# Mutating a minibinder against YrbA

The target was the YrbA protein of a Gammaproteobacteria bacterium: MSPEDVKKLIEDGVEGAEAIISGEGCSLEATIISDVFEGKSMLAEQKMVYATVNHLIQSGELHALGIKAYTQAEWDEQQGG

The starting binder had 76 residues: SPQEQMESEIKELIMILIGFYKKGKIEGVKEFAREFIQDPKVARALKRLLREVEDPNHRGAAQEIAKIVEELIAQE

A model of the two together, with the target as the first chain:
Amino acid sequence: MSPEDVKKLIEDGVEGAEAIISGEGCSLEATIISDVFEGKSMLAEQKMVYATVNHLIQSGELHALGIKAYTQAEWDEQQGG
Amino acid sequence: SPQEQMESEIKELIMILIGFYKKGKIEGVKEFAREFIQDPKVARALKRLLREVEDPNHRGAAQEIAKIVEELIAQE
Repeated sequence: MSPEDVKKLIEDGVEGAEAIISGEGCSLEATIISDVFEGKSMLAEQKMVYATVNHLIQSGELHALGIKAYTQAEWDEQQGG
Repeated sequence: SPQEQMESEIKELIMILIGFYKKGKIEGVKEFAREFIQDPKVARALKRLLREVEDPNHRGAAQEIAKIVEELIAQE
């Protein structure tokens, strides 16, 4: 399992998403940008993303994954706008 | 209802916690749980729902995860 594998899984499974993966080995952090997150609770966002990688959790390949989800507008604000 | 939707979502996320726990990935359990305990309503529901897990295949893991969650809350 590589960070690129995780990136592809998230981008394929979350509508319109761009995923930026960081971290080491099997303990990763993902920044995910998609307007699908508009109006969703943090719980709903987490559920959407973890569904894409659940098989890696079940296999033991993924040890930890932190998630930060943004709409495009929220991401633009983070970048100084 | 908003409460029912929140609890349904937490139940699904509990299965993710159990997934990490059963694979021995305690840091994964902590990292994932840390996001939820920032909201007191979510933290209370998470603790209660973990203790209500009845599936014999998951109940032991859920009880241990509840202890981890309580420790994280105490540290915050």

The site ran from M42, L43, Q46 and K47 on a target helix, past Y50, to the stretch from I57 to A64. Binder helix 1 spanned this surface, joined by the following loop, helix 2 and V42 of helix 3.

All structures and binding effects described here were computed, and none was measured. Each variant was built on and compared with the template, meaning the best design up to that point.

## E35->K

E35, on binder helix 2, only grazed target M42 and Q46. The calculation favored lysine, which entered the template. K35 rested against M42 and hydrogen-bonded to the backbone of target I67, probably because lysine reaches farther than glutamate and can donate to a carbonyl.

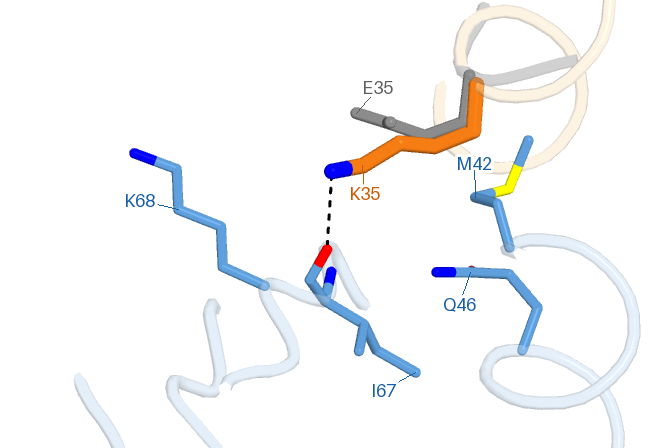
E35->K near target M42, Q46, I67 and K68, with the old side chain gray, the new one orange and target residues blue. Only one of the repeated predictions is pictured each time, with dashes for its possible hydrogen bonds; the description keeps to bonds found in a majority of the models.

## F36->M

The neighboring binder residue, F36, lay against target M42, L43 and Q46. With methionine, the binder was predicted to bind much more tightly, and the mutation was kept alongside K35.

M36 only brushed M42 and L43, and the hydrogen bonds from binder E9 to target S41 and binder K35 to target I67 disappeared. These contacts do not explain the gain, though a flexible chain may have relieved crowding by the ring.

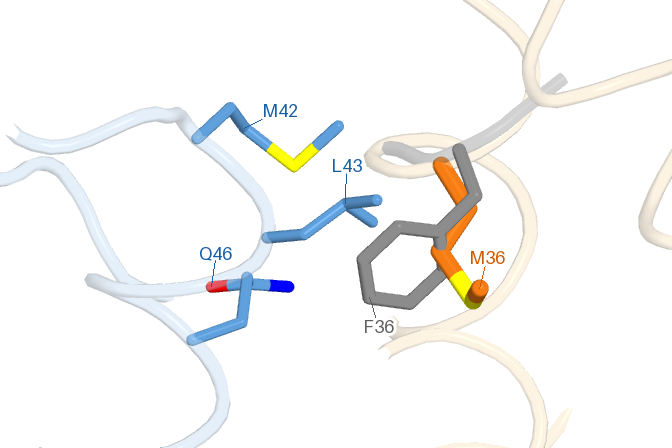
F36->M beside target M42, L43 and Q46.

## F20->Y

On binder helix 1, F20 nestled among target Y50, I57, H63 and A64. Tyrosine was strongly disfavored by the calculation. No reliable bound arrangement emerged, perhaps because the added hydroxyl lacked room or a polar partner.

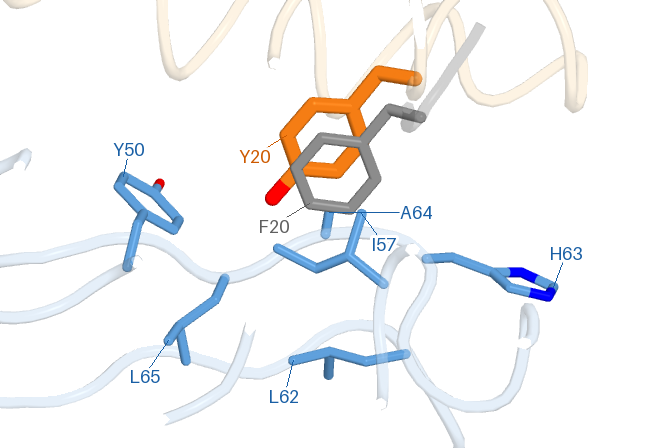
F20->Y among target Y50, I57, H63 and A64.

## E12->D

Binder E12, on helix 1, leaned on target K47 and formed a salt bridge with it. Aspartate left predicted binding essentially unchanged, so the template retained E12. D12 preserved both interactions, and binder E9 regained its hydrogen bond to target S41. Either acid was apparently long enough to reach the flexible lysine.

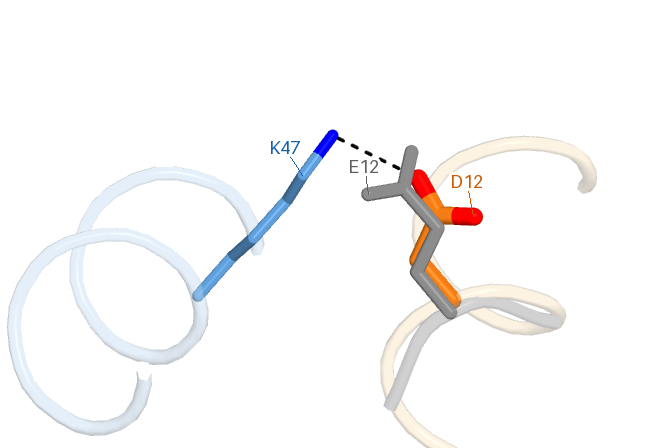
E12->D next to target K47.

## L13->Y

L13, on binder helix 1, fitted against target L43, Q46 and K47. The tyrosine variant was predicted to bind far more weakly. It could not be placed on the target with confidence, and the ring may have been too bulky for this space.

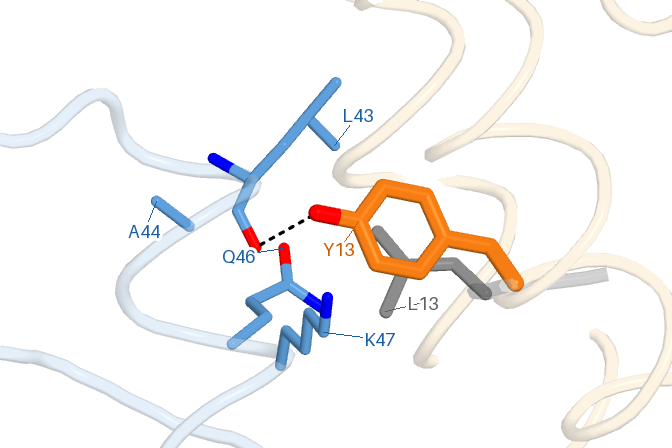
L13->Y with target L43, A44, Q46 and K47.

## E27->M

Early in binder helix 2, E27 hydrogen-bonded to target S27 and contacted target A64. The calculation disfavored methionine. M27 merely skimmed target H63 and A64, and losing the bond to S27 likely outweighed the return of the one between binder E9 and target S41.

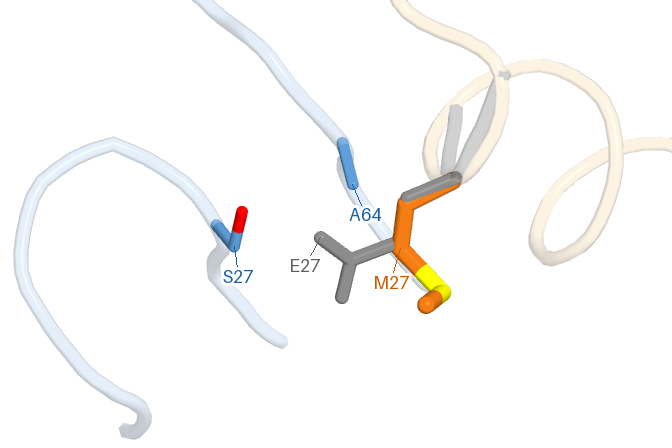
E27->M near target S27 and A64.

## E9->W

In the template, E9 of binder helix 1 rested on target L43. Tryptophan was disfavored by the calculation, even though it touched target A44 and K47 as well as L43. The wider contact does not account for this, but removing a negative charge near K47 may have been costly.

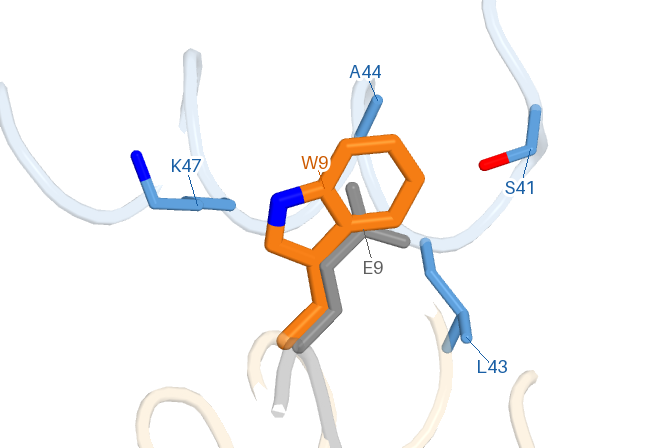
E9->W alongside target S41, L43, A44 and K47.

## F20->L

Leucine replaced the binder's F20 ring amid target Y50, I57, H63 and A64. This variant was predicted to bind much more weakly, and its position on the target was uncertain. A smaller, branched side chain probably could not fill the space as the flat ring had.

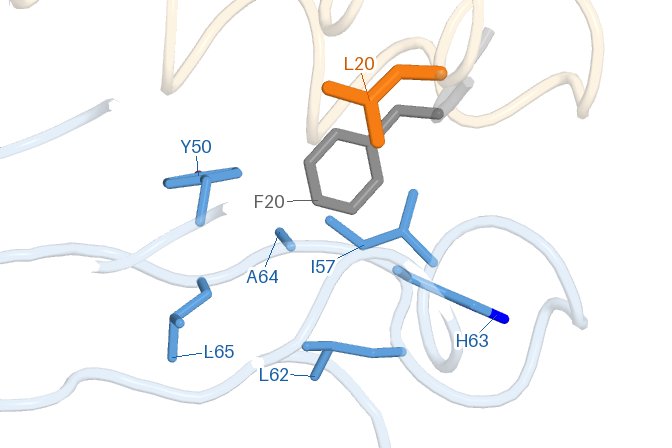
F20->L amid target Y50, I57, H63 and A64.

## K25->N

From the binder loop after helix 1, K25 lay along target G60 and H63. The calculation heavily disfavored asparagine and yielded no trustworthy complex. Asparagine may have been too short to cover the surface that lysine's long chain had reached.

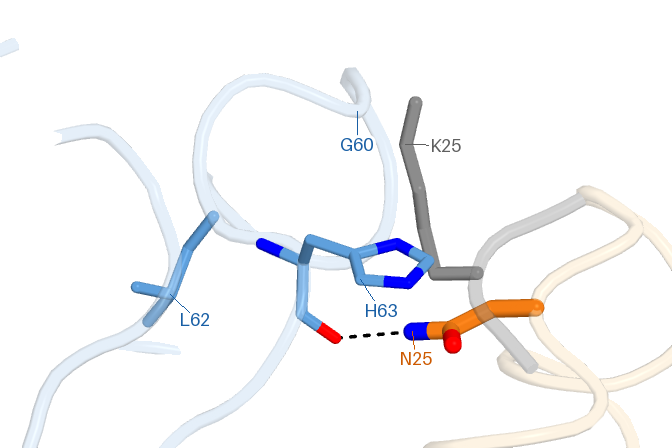
K25->N by target G60, L62 and H63.

## K23->E

Late in binder helix 1, K23 contacted target Q58, S59 and G60 and hydrogen-bonded to the Q58 backbone. Reversing the charge was strongly disfavored by the calculation. E23 still touched Q58 and G60 but lost S59 and the hydrogen bond. A carboxylate cannot donate to a backbone carbonyl, which plausibly contributed.

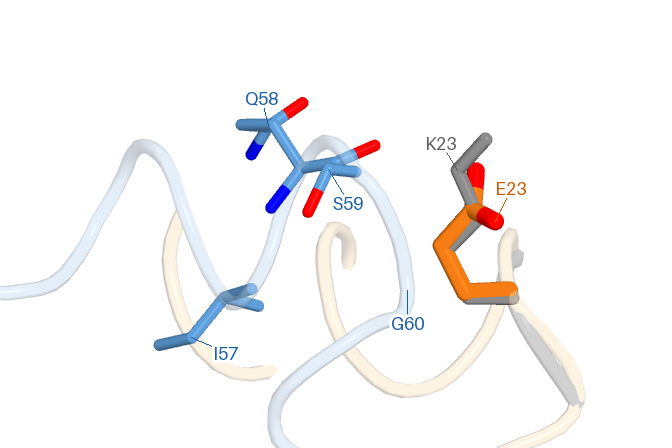
K23->E facing target I57, Q58, S59 and G60.

## F20->M

Binder F20, in contact with target Y50, I57, H63 and A64, was changed to methionine. The resulting binder was expected to bind far more weakly, with no dependable placement. Together with tyrosine and leucine, this suggested that the pocket needed phenylalanine's particular shape as well as its nonpolar character.

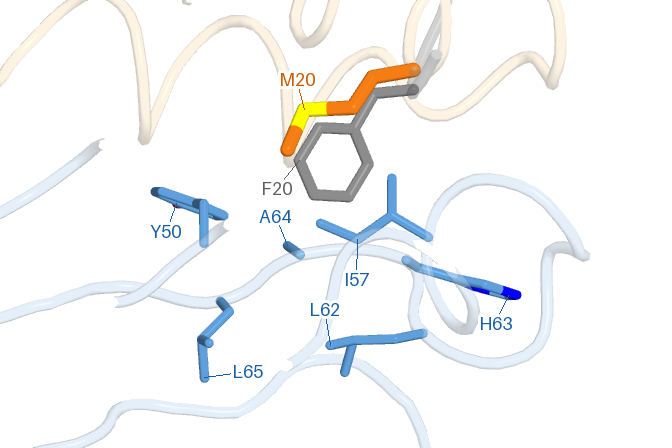
F20->M with target Y50, I57, H63 and A64.

## L13->I

Binder L13, which touched target L43, Q46 and K47, was swapped for its isomer. The calculation disfavored isoleucine. Of those partners I13 kept only L43, probably because branching closer to the backbone moved its bulk away from the others.

Gains elsewhere did not compensate: binder F20 reached target L62, and binder E9 and K35 recovered their hydrogen bonds to target S41 and I67.

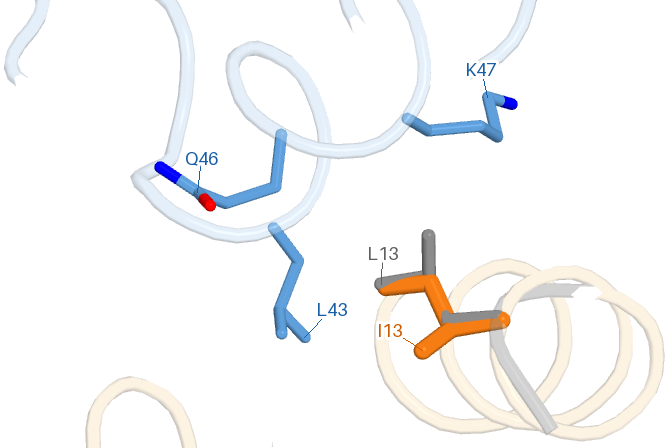
L13->I beside target L43, Q46 and K47.

## F32->Y

On binder helix 2, F32 sat against target Q46 and Y50. Adding a hydroxyl gave a variant predicted to bind much more weakly. Y32 kept both partners, binder E9 and K35 regained their hydrogen bonds, and binder M36 settled onto target L43. The contacts leave the penalty unexplained, although burying an unpaired hydroxyl is one possibility.

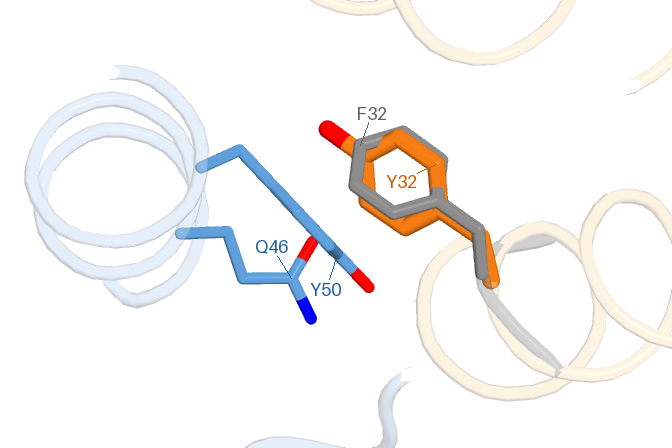
F32->Y near target Q46 and Y50.

## K23->Y

Tyrosine took the place of binder K23, which had lain along target Q58, S59 and G60 and bonded to the Q58 backbone. The calculation strongly disfavored it.

Y23 preserved those interactions, and binder K22 gained a hydrogen bond to Q58. However, binder F20 lost contact with target Y50, as did binder K25 with target G60. The ring may have displaced its neighbors, and, as with glutamate, the missing positive charge may have mattered.

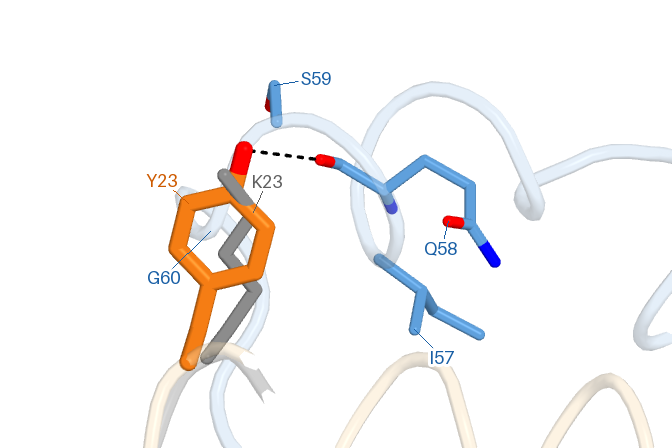
K23->Y alongside target I57, Q58, S59 and G60.

## L13->E

Glutamate was introduced where binder L13 met target L43, Q46 and K47. The variant was predicted to bind far more weakly, and its bound geometry remained unresolved. Despite the nearby K47, burying a charge in leucine's place was probably expensive.

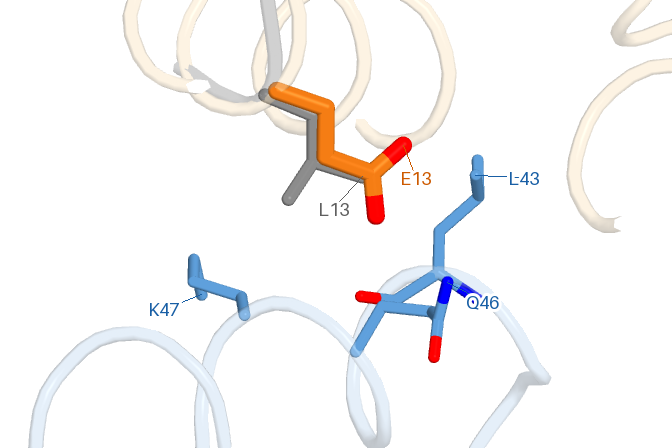
L13->E, laid onto the template's pose, with target L43, Q46 and K47.

## F32->L

Binder F32, whose ring met target Q46 and Y50, was changed to leucine. Strongly favored by the calculation, this variant became the template.

L32 retained Y50 but gave up Q46. Meanwhile binder I16 reached target I57, and binder E9 and K35 hydrogen-bonded again to target S41 and I67. Those bonds had also returned with Y32, so the likelier explanation is that a smaller nonpolar residue let the binder seat better.

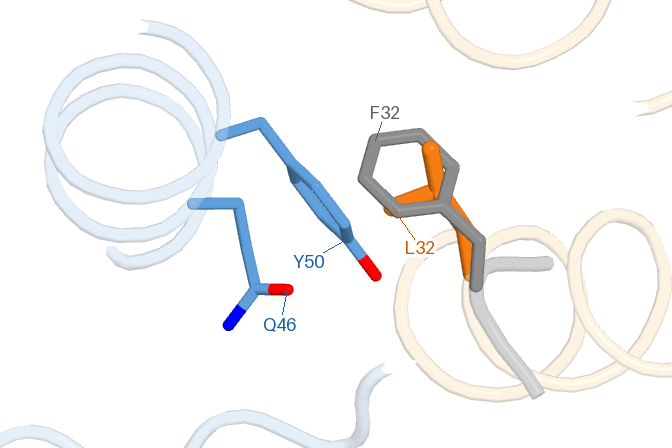
F32->L next to target Q46 and Y50.

## The resulting design

The best design carried E35->K/F36->M/F32->L and was predicted to bind far more tightly than the start, with a confidently modelled interface.

Its sequence was: SPQEQMESEIKELIMILIGFYKKGKIEGVKELARKMIQDPKVARALKRLLREVEDPNHRGAAQEIAKIVEELIAQE

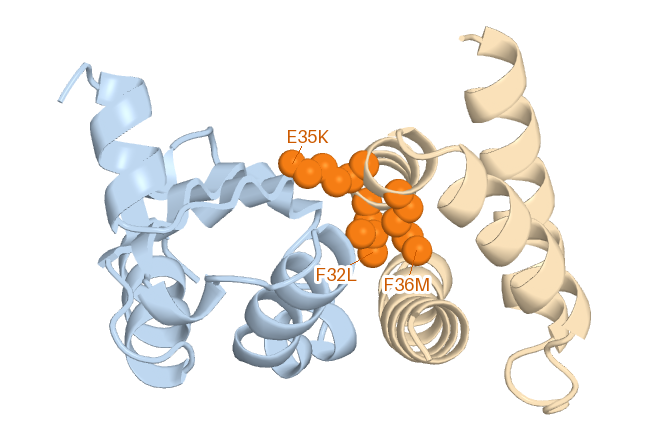
The final complex, with the target pale blue, the binder pale orange and the mutated side chains L32, K35 and M36 as orange spheres.

## What this target wants from a binder

The predictions favored a closely fitted nonpolar core on binder helix 1: L13 against target L43, Q46 and K47, and F20 among target Y50, I57, H63 and A64. Every replacement tried at either position was disfavored. On binder helix 2, they preferred leucine at 32 and methionine at 36 to phenylalanine.

Around that core, they favored binder lysines at 23 and 35 for bonding to the target backbone at Q58 and I67, lysine at 25 along target G60 and H63, and glutamate at 27 for target S27. Either acid served at binder position 12, opposite target K47.

The calculations argued against tyrosine at binder positions 13, 20, 23 and 32, glutamate at 13 and 23, and tryptophan at 9. A side chain's fit appeared to matter more than how much of the target it touched.